Engineer: The target is a MarR family DNA-binding transcriptional regulator from Pseudovibrio: MSVSKESVSLWIALNRVQKTIYTEIESTFKAERFPPLSWYDILWELENAPDGLRQFELEDRVLFQQANLSRVIQSLAKAALVESKPAPKDKRGKTLYITEKGKDLRAQMWQTYERMLIEKLDTKVSADNATQLAEALKTLL

The starting nanobody, numbered sequentially along its chain, is: QLQLVESGGGLVQAGGSMRLSCAASRNIRLYPVGWHRQAPGKQRELVAKISSSGTDYADSVKGRFTISRDNTKNTVYLQMNSLKVEDTAVYYCAADDFRRLETYWGQGTQVTVSS

Computed backbone of the complex, before any changes:
């Protein structure tokens, strides 16, 4: 039994689209002097978790996998976008929180990110077709 | 995960006004939020939507309803003016979590417009 041509084509298309759109968003963030998309990803998840997240929980929630999440978190902390506190009842653990500065940066980055999504998706795919595609892809998860 | 609680519904005479509130358990500004309504025997329909890019309204309510957001209170409002009997429905608040491909719904609040 061999894989269908249609499945191979789907796999290639997914990777080409993701790579292209991701790269263009990153280039636009850089040109507008924003930090990388990975920082937005982390800031969003921490803002969504006002009681804080341990690093392993954050790692499970982010959309874009990072080779060294600890290093990215350290960079965010140095920029005063994230802070850590000792976890309750676990002296070895740290709980991560977004700062007000982090919330402000995330909101500013979203304006550019949203514009890019409109340019790359909304202008090319109808709302109905986008819904059908997203639902079909969700079945593979 | 995100909890939404609607309030402010009730009985109002035609021509009257009413404001609905949707209180969120987390930072509501992260999500596009819509007000939907479902009249008896009808399908649920989007009435108004607010996101960082602006607001949008169904034609049937345009000019009479206003959606707004107070991020400090994590609350989205629907101001309904010049109410008509056909506005009678259960009104639901919904938030779209695009990162998890989910929509979170409140339990709904009844609005009844009497003639």

Analyst: Every structure and binding outcome here is computed, not measured.

Engineer: Is the nanobody predicted to be a worse binder after R26Q and L30F together?

Analyst: Yes, it is predicted to bind worse. In the starting binder's CDR1 loop, Arg26 rests against the target's Asn48 and Pro50, while Leu30 nestles among the target's Trp44, Glu47, Asn48 and Arg106. The edited design has no reliable placement, and the effects of the two edits cannot be separated. The start remains the incumbent.

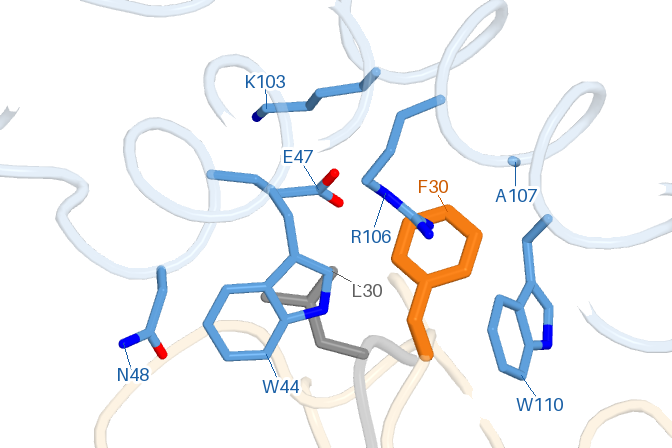
L30F overlaid on the starting pose, with the old side chain gray, the new one orange, and target residues including Trp44, Glu47, Asn48 and Arg106 blue. Only one of the repeated predictions is pictured each time, with dashes for its possible hydrogen bonds; the discussion ignores those that don't recur across predictions.

Engineer: Is L30F alone an upgrade?

Analyst: No, a predicted downgrade. Even with the binder's Arg26 intact, the pose is uncertain. Phenylalanine is hydrophobic like leucine but larger and flat, so the site beside the target's Trp44 may be selective about shape.

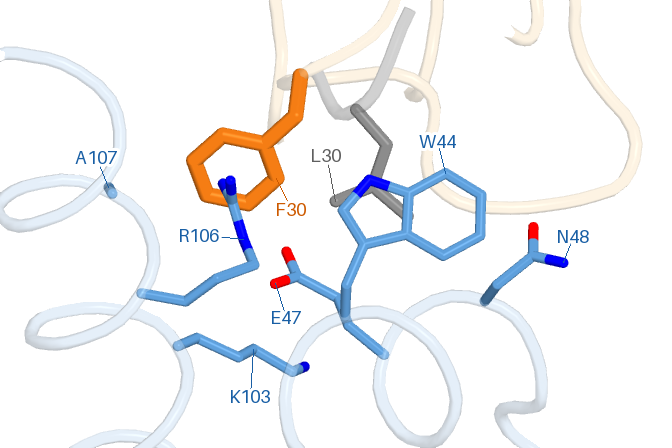
L30F overlaid on the starting pose, near target Trp44, Glu47, Asn48 and Arg106.

Engineer: In what direction, if any, would L30Y move binding?

Analyst: Downward, by prediction. Tyrosine replaces the binder's compact, branched Leu30 with a ring bearing a hydroxyl. That group could form hydrogen bonds, but no dependable pose emerges to show anything replacing leucine's packing.

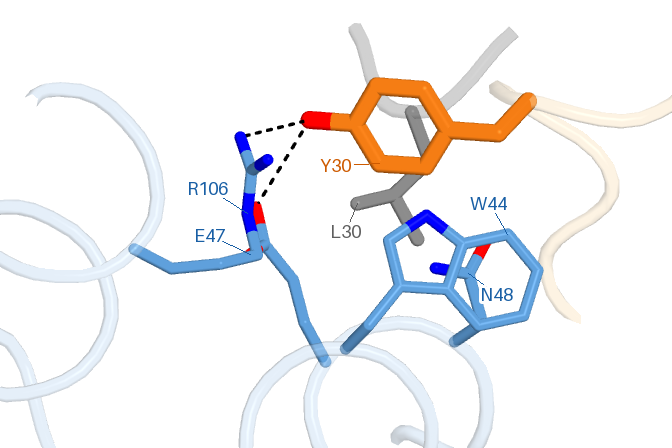
L30Y with target Trp44, Glu47, Asn48 and Arg106.

Engineer: Does the S53Y design lose affinity for the target?

Analyst: Yes, predicted affinity is lost. Ser53, in the binder's CDR2, hydrogen-bonds to the target's Glu114. Tyrosine carries its hydroxyl much farther from the backbone and may be unable to make that bond, though this design's placement is too uncertain to tell.

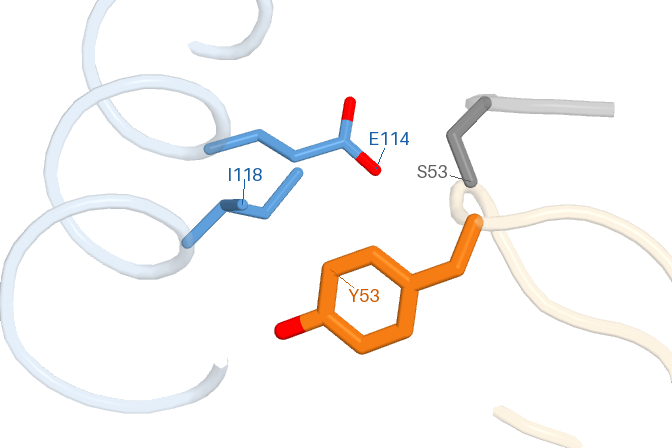
S53Y with target Glu114 and Ile118.

Engineer: Are L30S and S53G together predicted to strengthen or weaken binding?

Analyst: They are predicted to weaken it. Serine lacks most of the carbon surface that the binder's Leu30 lays against the target, and glycine lacks the hydroxyl that reaches the target's Glu114. Either loss could matter, and there is no trustworthy pose to consult.

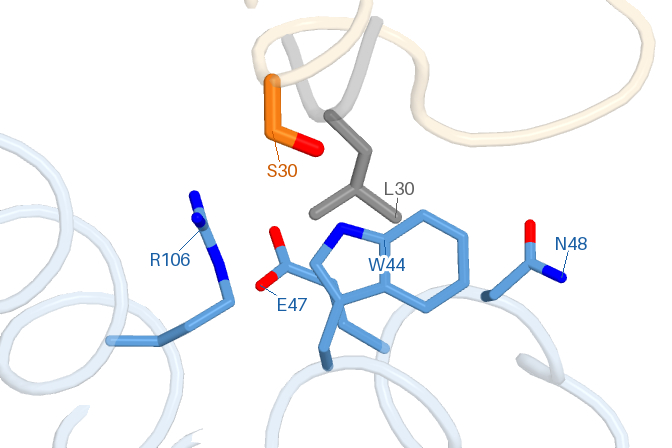
L30S overlaid on the starting pose, near target Trp44, Glu47, Asn48 and Arg106.

Engineer: Is the binder worse after R29H than the incumbent is?

Analyst: No, it is predicted to bind better. The binder's Arg29, in CDR1, forms a salt bridge with the target's Glu47 and a hydrogen bond to its Lys103 backbone, but sits near the target's positive Arg106. Histidine gives up those interactions, instead hydrogen-bonding to Glu47 and lying against it. Being mostly neutral, it probably eases the repulsion, which may be worth more than the salt bridge. This design becomes the incumbent.

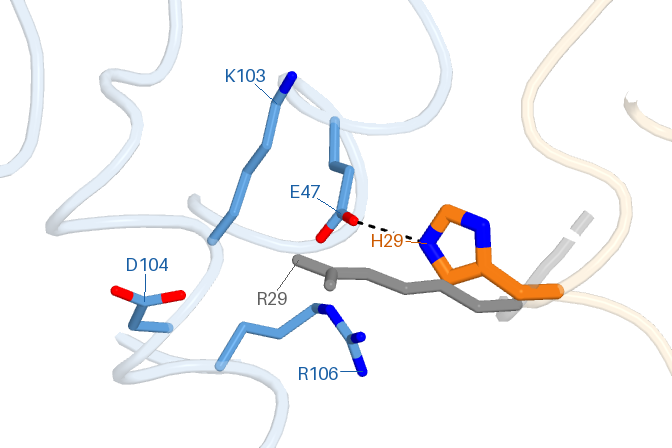
R29H with target Glu47, Lys103, Asp104 and Arg106.

Engineer: Is N27V with L101I an upgrade?

Analyst: Yes, a large predicted upgrade. In the binder's CDR1, Asn27 hydrogen-bonds to the target's Glu47 backbone, whereas valine fits against the target's Asn48 and Pro50. Proline's nonpolar ring plausibly suits it. In the binder's CDR3, Ile101 keeps leucine's packing and backbone hydrogen bond with the target's Lys138. The binder's Arg99 also gains packing against the target's Glu45. Neither edit can take the credit alone, and both enter the incumbent.

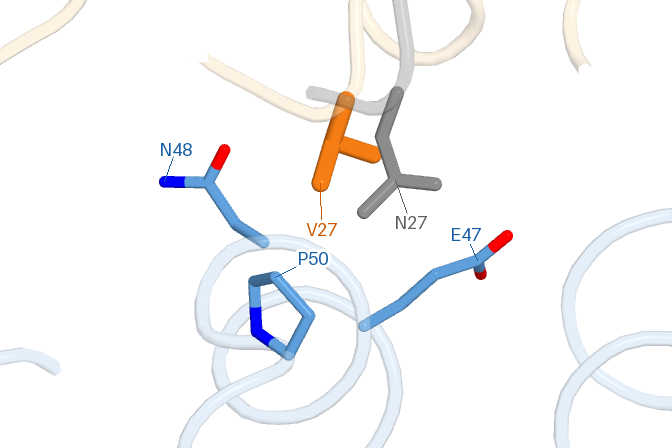
N27V with target Glu47, Asn48 and Pro50.

Engineer: Which way, if at all, would R99P move binding?

Analyst: Downward, in the prediction. The binder's Arg99, in CDR3, forms salt bridges with the target's Asp41 and Glu45 and leans on its Trp44 and Glu45. Proline retains only the Trp44 contact, and the binder's His29 loses its packing against the target's Glu47. Removing a positive charge from this acidic patch is the likely cost, though proline may also constrain the loop.

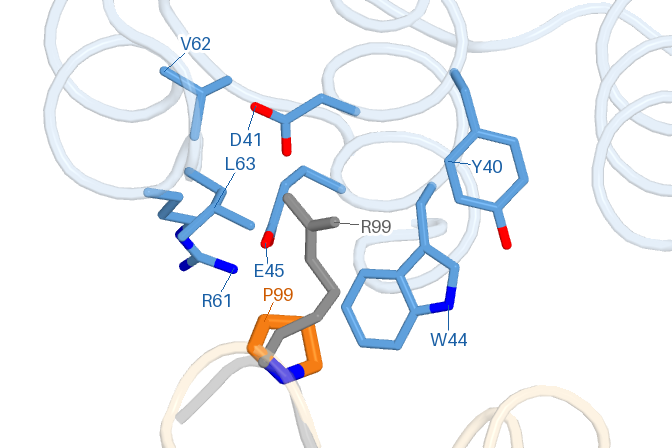
R99P with target residues including Asp41, Trp44 and Glu45.

Engineer: Does the Y31N design lose affinity?

Analyst: Yes, computed affinity falls sharply. Tyr31, in the binder's CDR1, lies against the target's Trp44 and hydrogen-bonds to its Asn48. Asparagine keeps the bond but loses the packing. Elsewhere, the binder's Ser52 loses its hydrogen bond to the target's Trp110, while the binder's Arg100 gains one to the target's Arg61 backbone. The aromatic ring seems important, perhaps also for holding CDR2 in position.

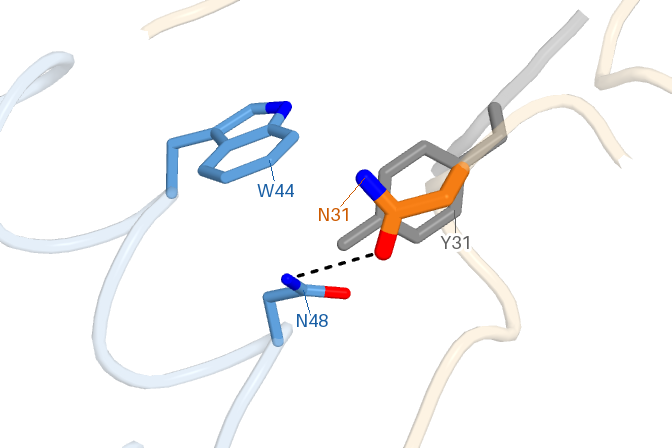
Y31N with target Trp44 and Asn48.

Engineer: On the present incumbent, is L30F predicted to strengthen or weaken binding?

Analyst: It is predicted to weaken it greatly. The binder's Leu30 still occupies the same site, and phenylalanine again leaves the pose unresolved. The edits adopted since the start apparently do not make a ring acceptable there.

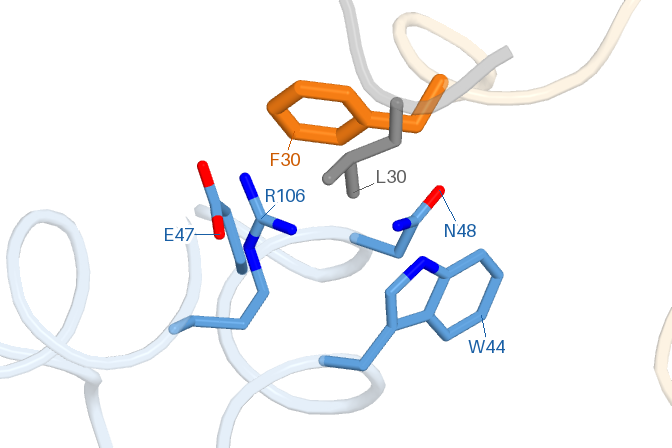
L30F with target Trp44, Glu47, Asn48 and Arg106.

Engineer: Does V27G make a worse binder than the incumbent?

Analyst: Yes, it is expected to bind far worse. The binder's Val27 covers the target's Asn48 and Pro50, while glycine makes no lasting contact with the target. That suggests valine's packing matters, although glycine could also loosen CDR1.

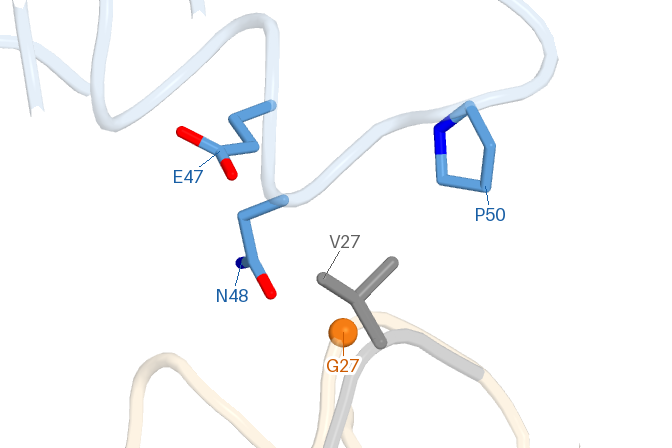
V27G with target Glu47, Asn48 and Pro50.

Engineer: Is I101V an upgrade?

Analyst: No, a computed downgrade. Valine keeps the backbone hydrogen bond to the target's Lys138 but loses isoleucine's packing against it. The binder's His29 also stops packing against the target's Glu47. Leucine and isoleucine both reach the lysine, so valine, a carbon smaller, may be too short.

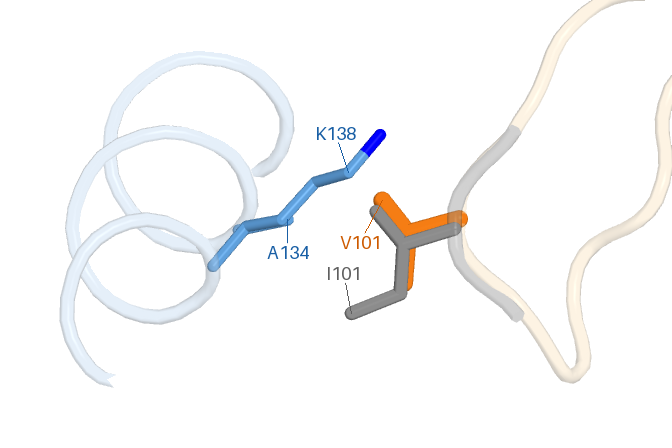
I101V with target Ala134 and Lys138.

Engineer: In what direction, if any, would L30Q shift binding?

Analyst: Steeply downward, by prediction. Glutamine puts a polar amide where the binder's Leu30 meets the target's Trp44 and its neighbours, and no convincing pose results. Although the target's Glu47, Asn48 and Arg106 are polar, their carbon portions may form a surface better suited to leucine.

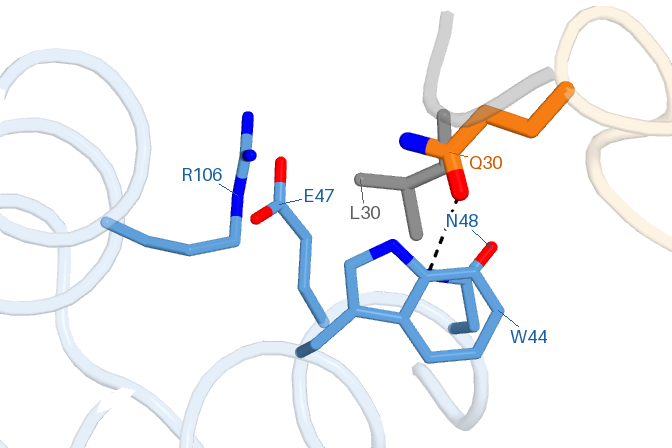
L30Q with target Trp44, Glu47, Asn48 and Arg106.

Engineer: Does the E102D design lose affinity?

Analyst: No, predicted affinity is about the same. The binder's Glu102, in CDR3, only grazes the target's Lys138, while the shorter aspartate forms a salt bridge with it. The new contact brings no clear gain, possibly because pairing charges costs them favorable contact with water. The incumbent keeps Glu102.

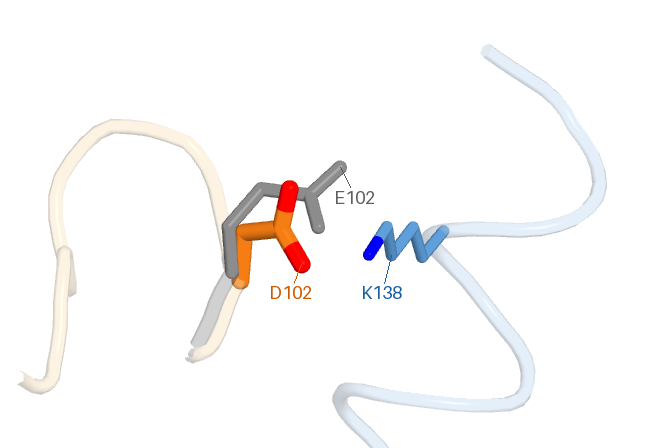
E102D with target Lys138.

Engineer: Is R100N predicted to strengthen or weaken binding?

Analyst: It is predicted to weaken it. The binder's Arg100, in CDR3, forms a salt bridge with the target's Glu45 despite lying near the target's Arg61. Asparagine removes both attraction and repulsion and merely brushes the target's Lys138, while the binder's Arg99 gains contact with the target's Leu63. Here, unlike at binder position 29, the salt bridge appears worth the nearby like charge.

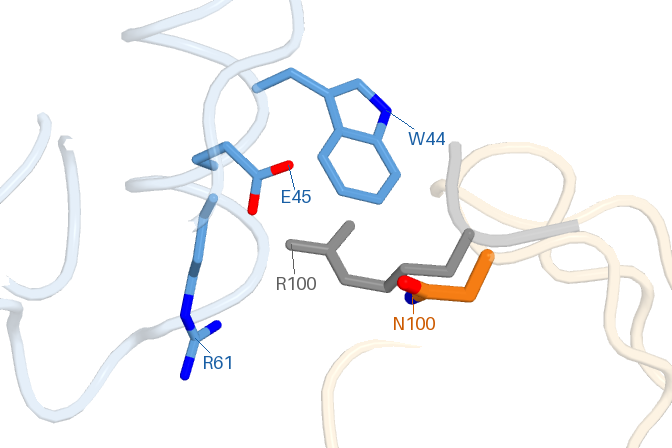
R100N with target Trp44, Glu45 and Arg61.

Engineer: Is the binder worse than the incumbent after R26M and L30N?

Analyst: Yes, modelled binding is far worse. In the incumbent, Arg26 only skims the target's Asn48, whereas the binder's Leu30 is well packed. That makes the polar asparagine the likelier cause, but with paired edits and no reliable pose, the blame stays unassigned.

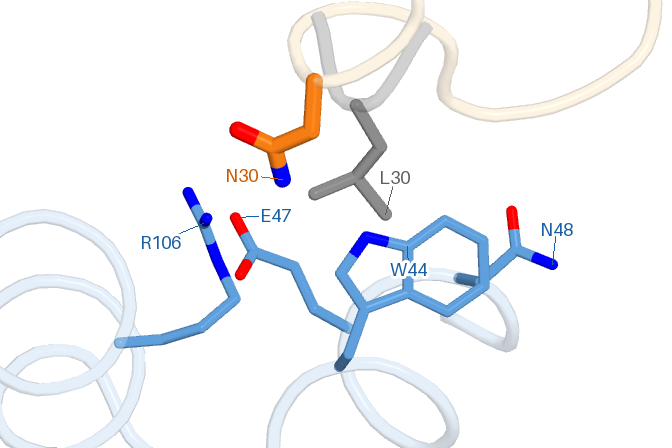
L30N overlaid on the incumbent's pose, near target Trp44, Glu47, Asn48 and Arg106.

Engineer: Is L30R an upgrade?

Analyst: No, a large predicted downgrade. Arginine could in principle pair with the target's Glu47, but no credible pose supports that. A long, charged side chain probably fits leucine's site poorly, especially beside the target's Arg106.

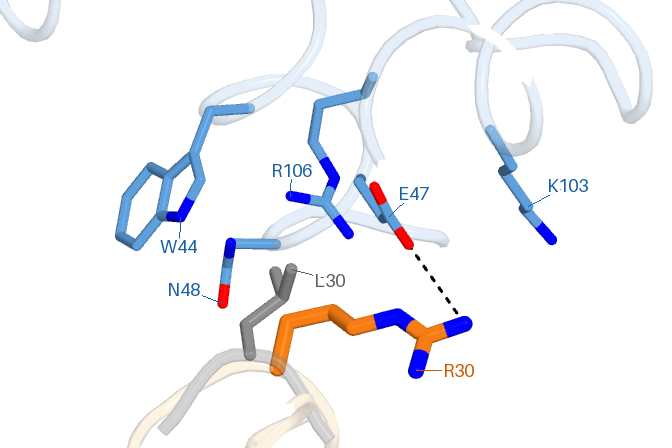
L30R with target Trp44, Glu47, Asn48, Lys103 and Arg106.

Engineer: Which design is best overall?

Analyst: The incumbent carrying N27V, R29H and L101I. It is predicted to bind far better than the start, with moderate confidence in its modelled interface. Its sequence is: QLQLVESGGGLVQAGGSMRLSCAASRVIHLYPVGWHRQAPGKQRELVAKISSSGTDYADSVKGRFTISRDNTKNTVYLQMNSLKVEDTAVYYCAADDFRRIETYWGQGTQVTVSS

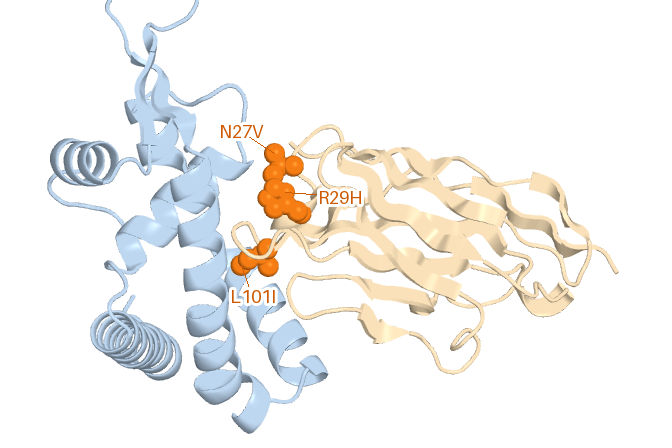
The whole final complex, with the target pale blue, the binder pale orange, and the side chains changed by N27V, R29H and L101I as orange spheres.

Engineer: What does this target want from a binder?

Analyst: The predictions favor a CDR1 fitted closely around the target's Trp44, Glu47, Asn48 and Pro50. On the binder, that means a small hydrophobic valine at 27, a mostly neutral hydrogen-bonding histidine at 29, leucine at 30 and an aromatic tyrosine at 31. In CDR2, the small hydroxyl side chains of Ser52 and Ser53 reach the target's Trp110 and Glu114. In CDR3, the predictions favor positive Arg99 and Arg100 facing the target's acidic Asp41 and Glu45 patch, and an aliphatic side chain at 101 large enough to lie against the target's Lys138.

They disfavor aromatic, polar or charged replacements for the binder's Leu30, tyrosine at 53, trimming the side chains at 27, 31 or 101, and giving up the arginine at 99 or 100.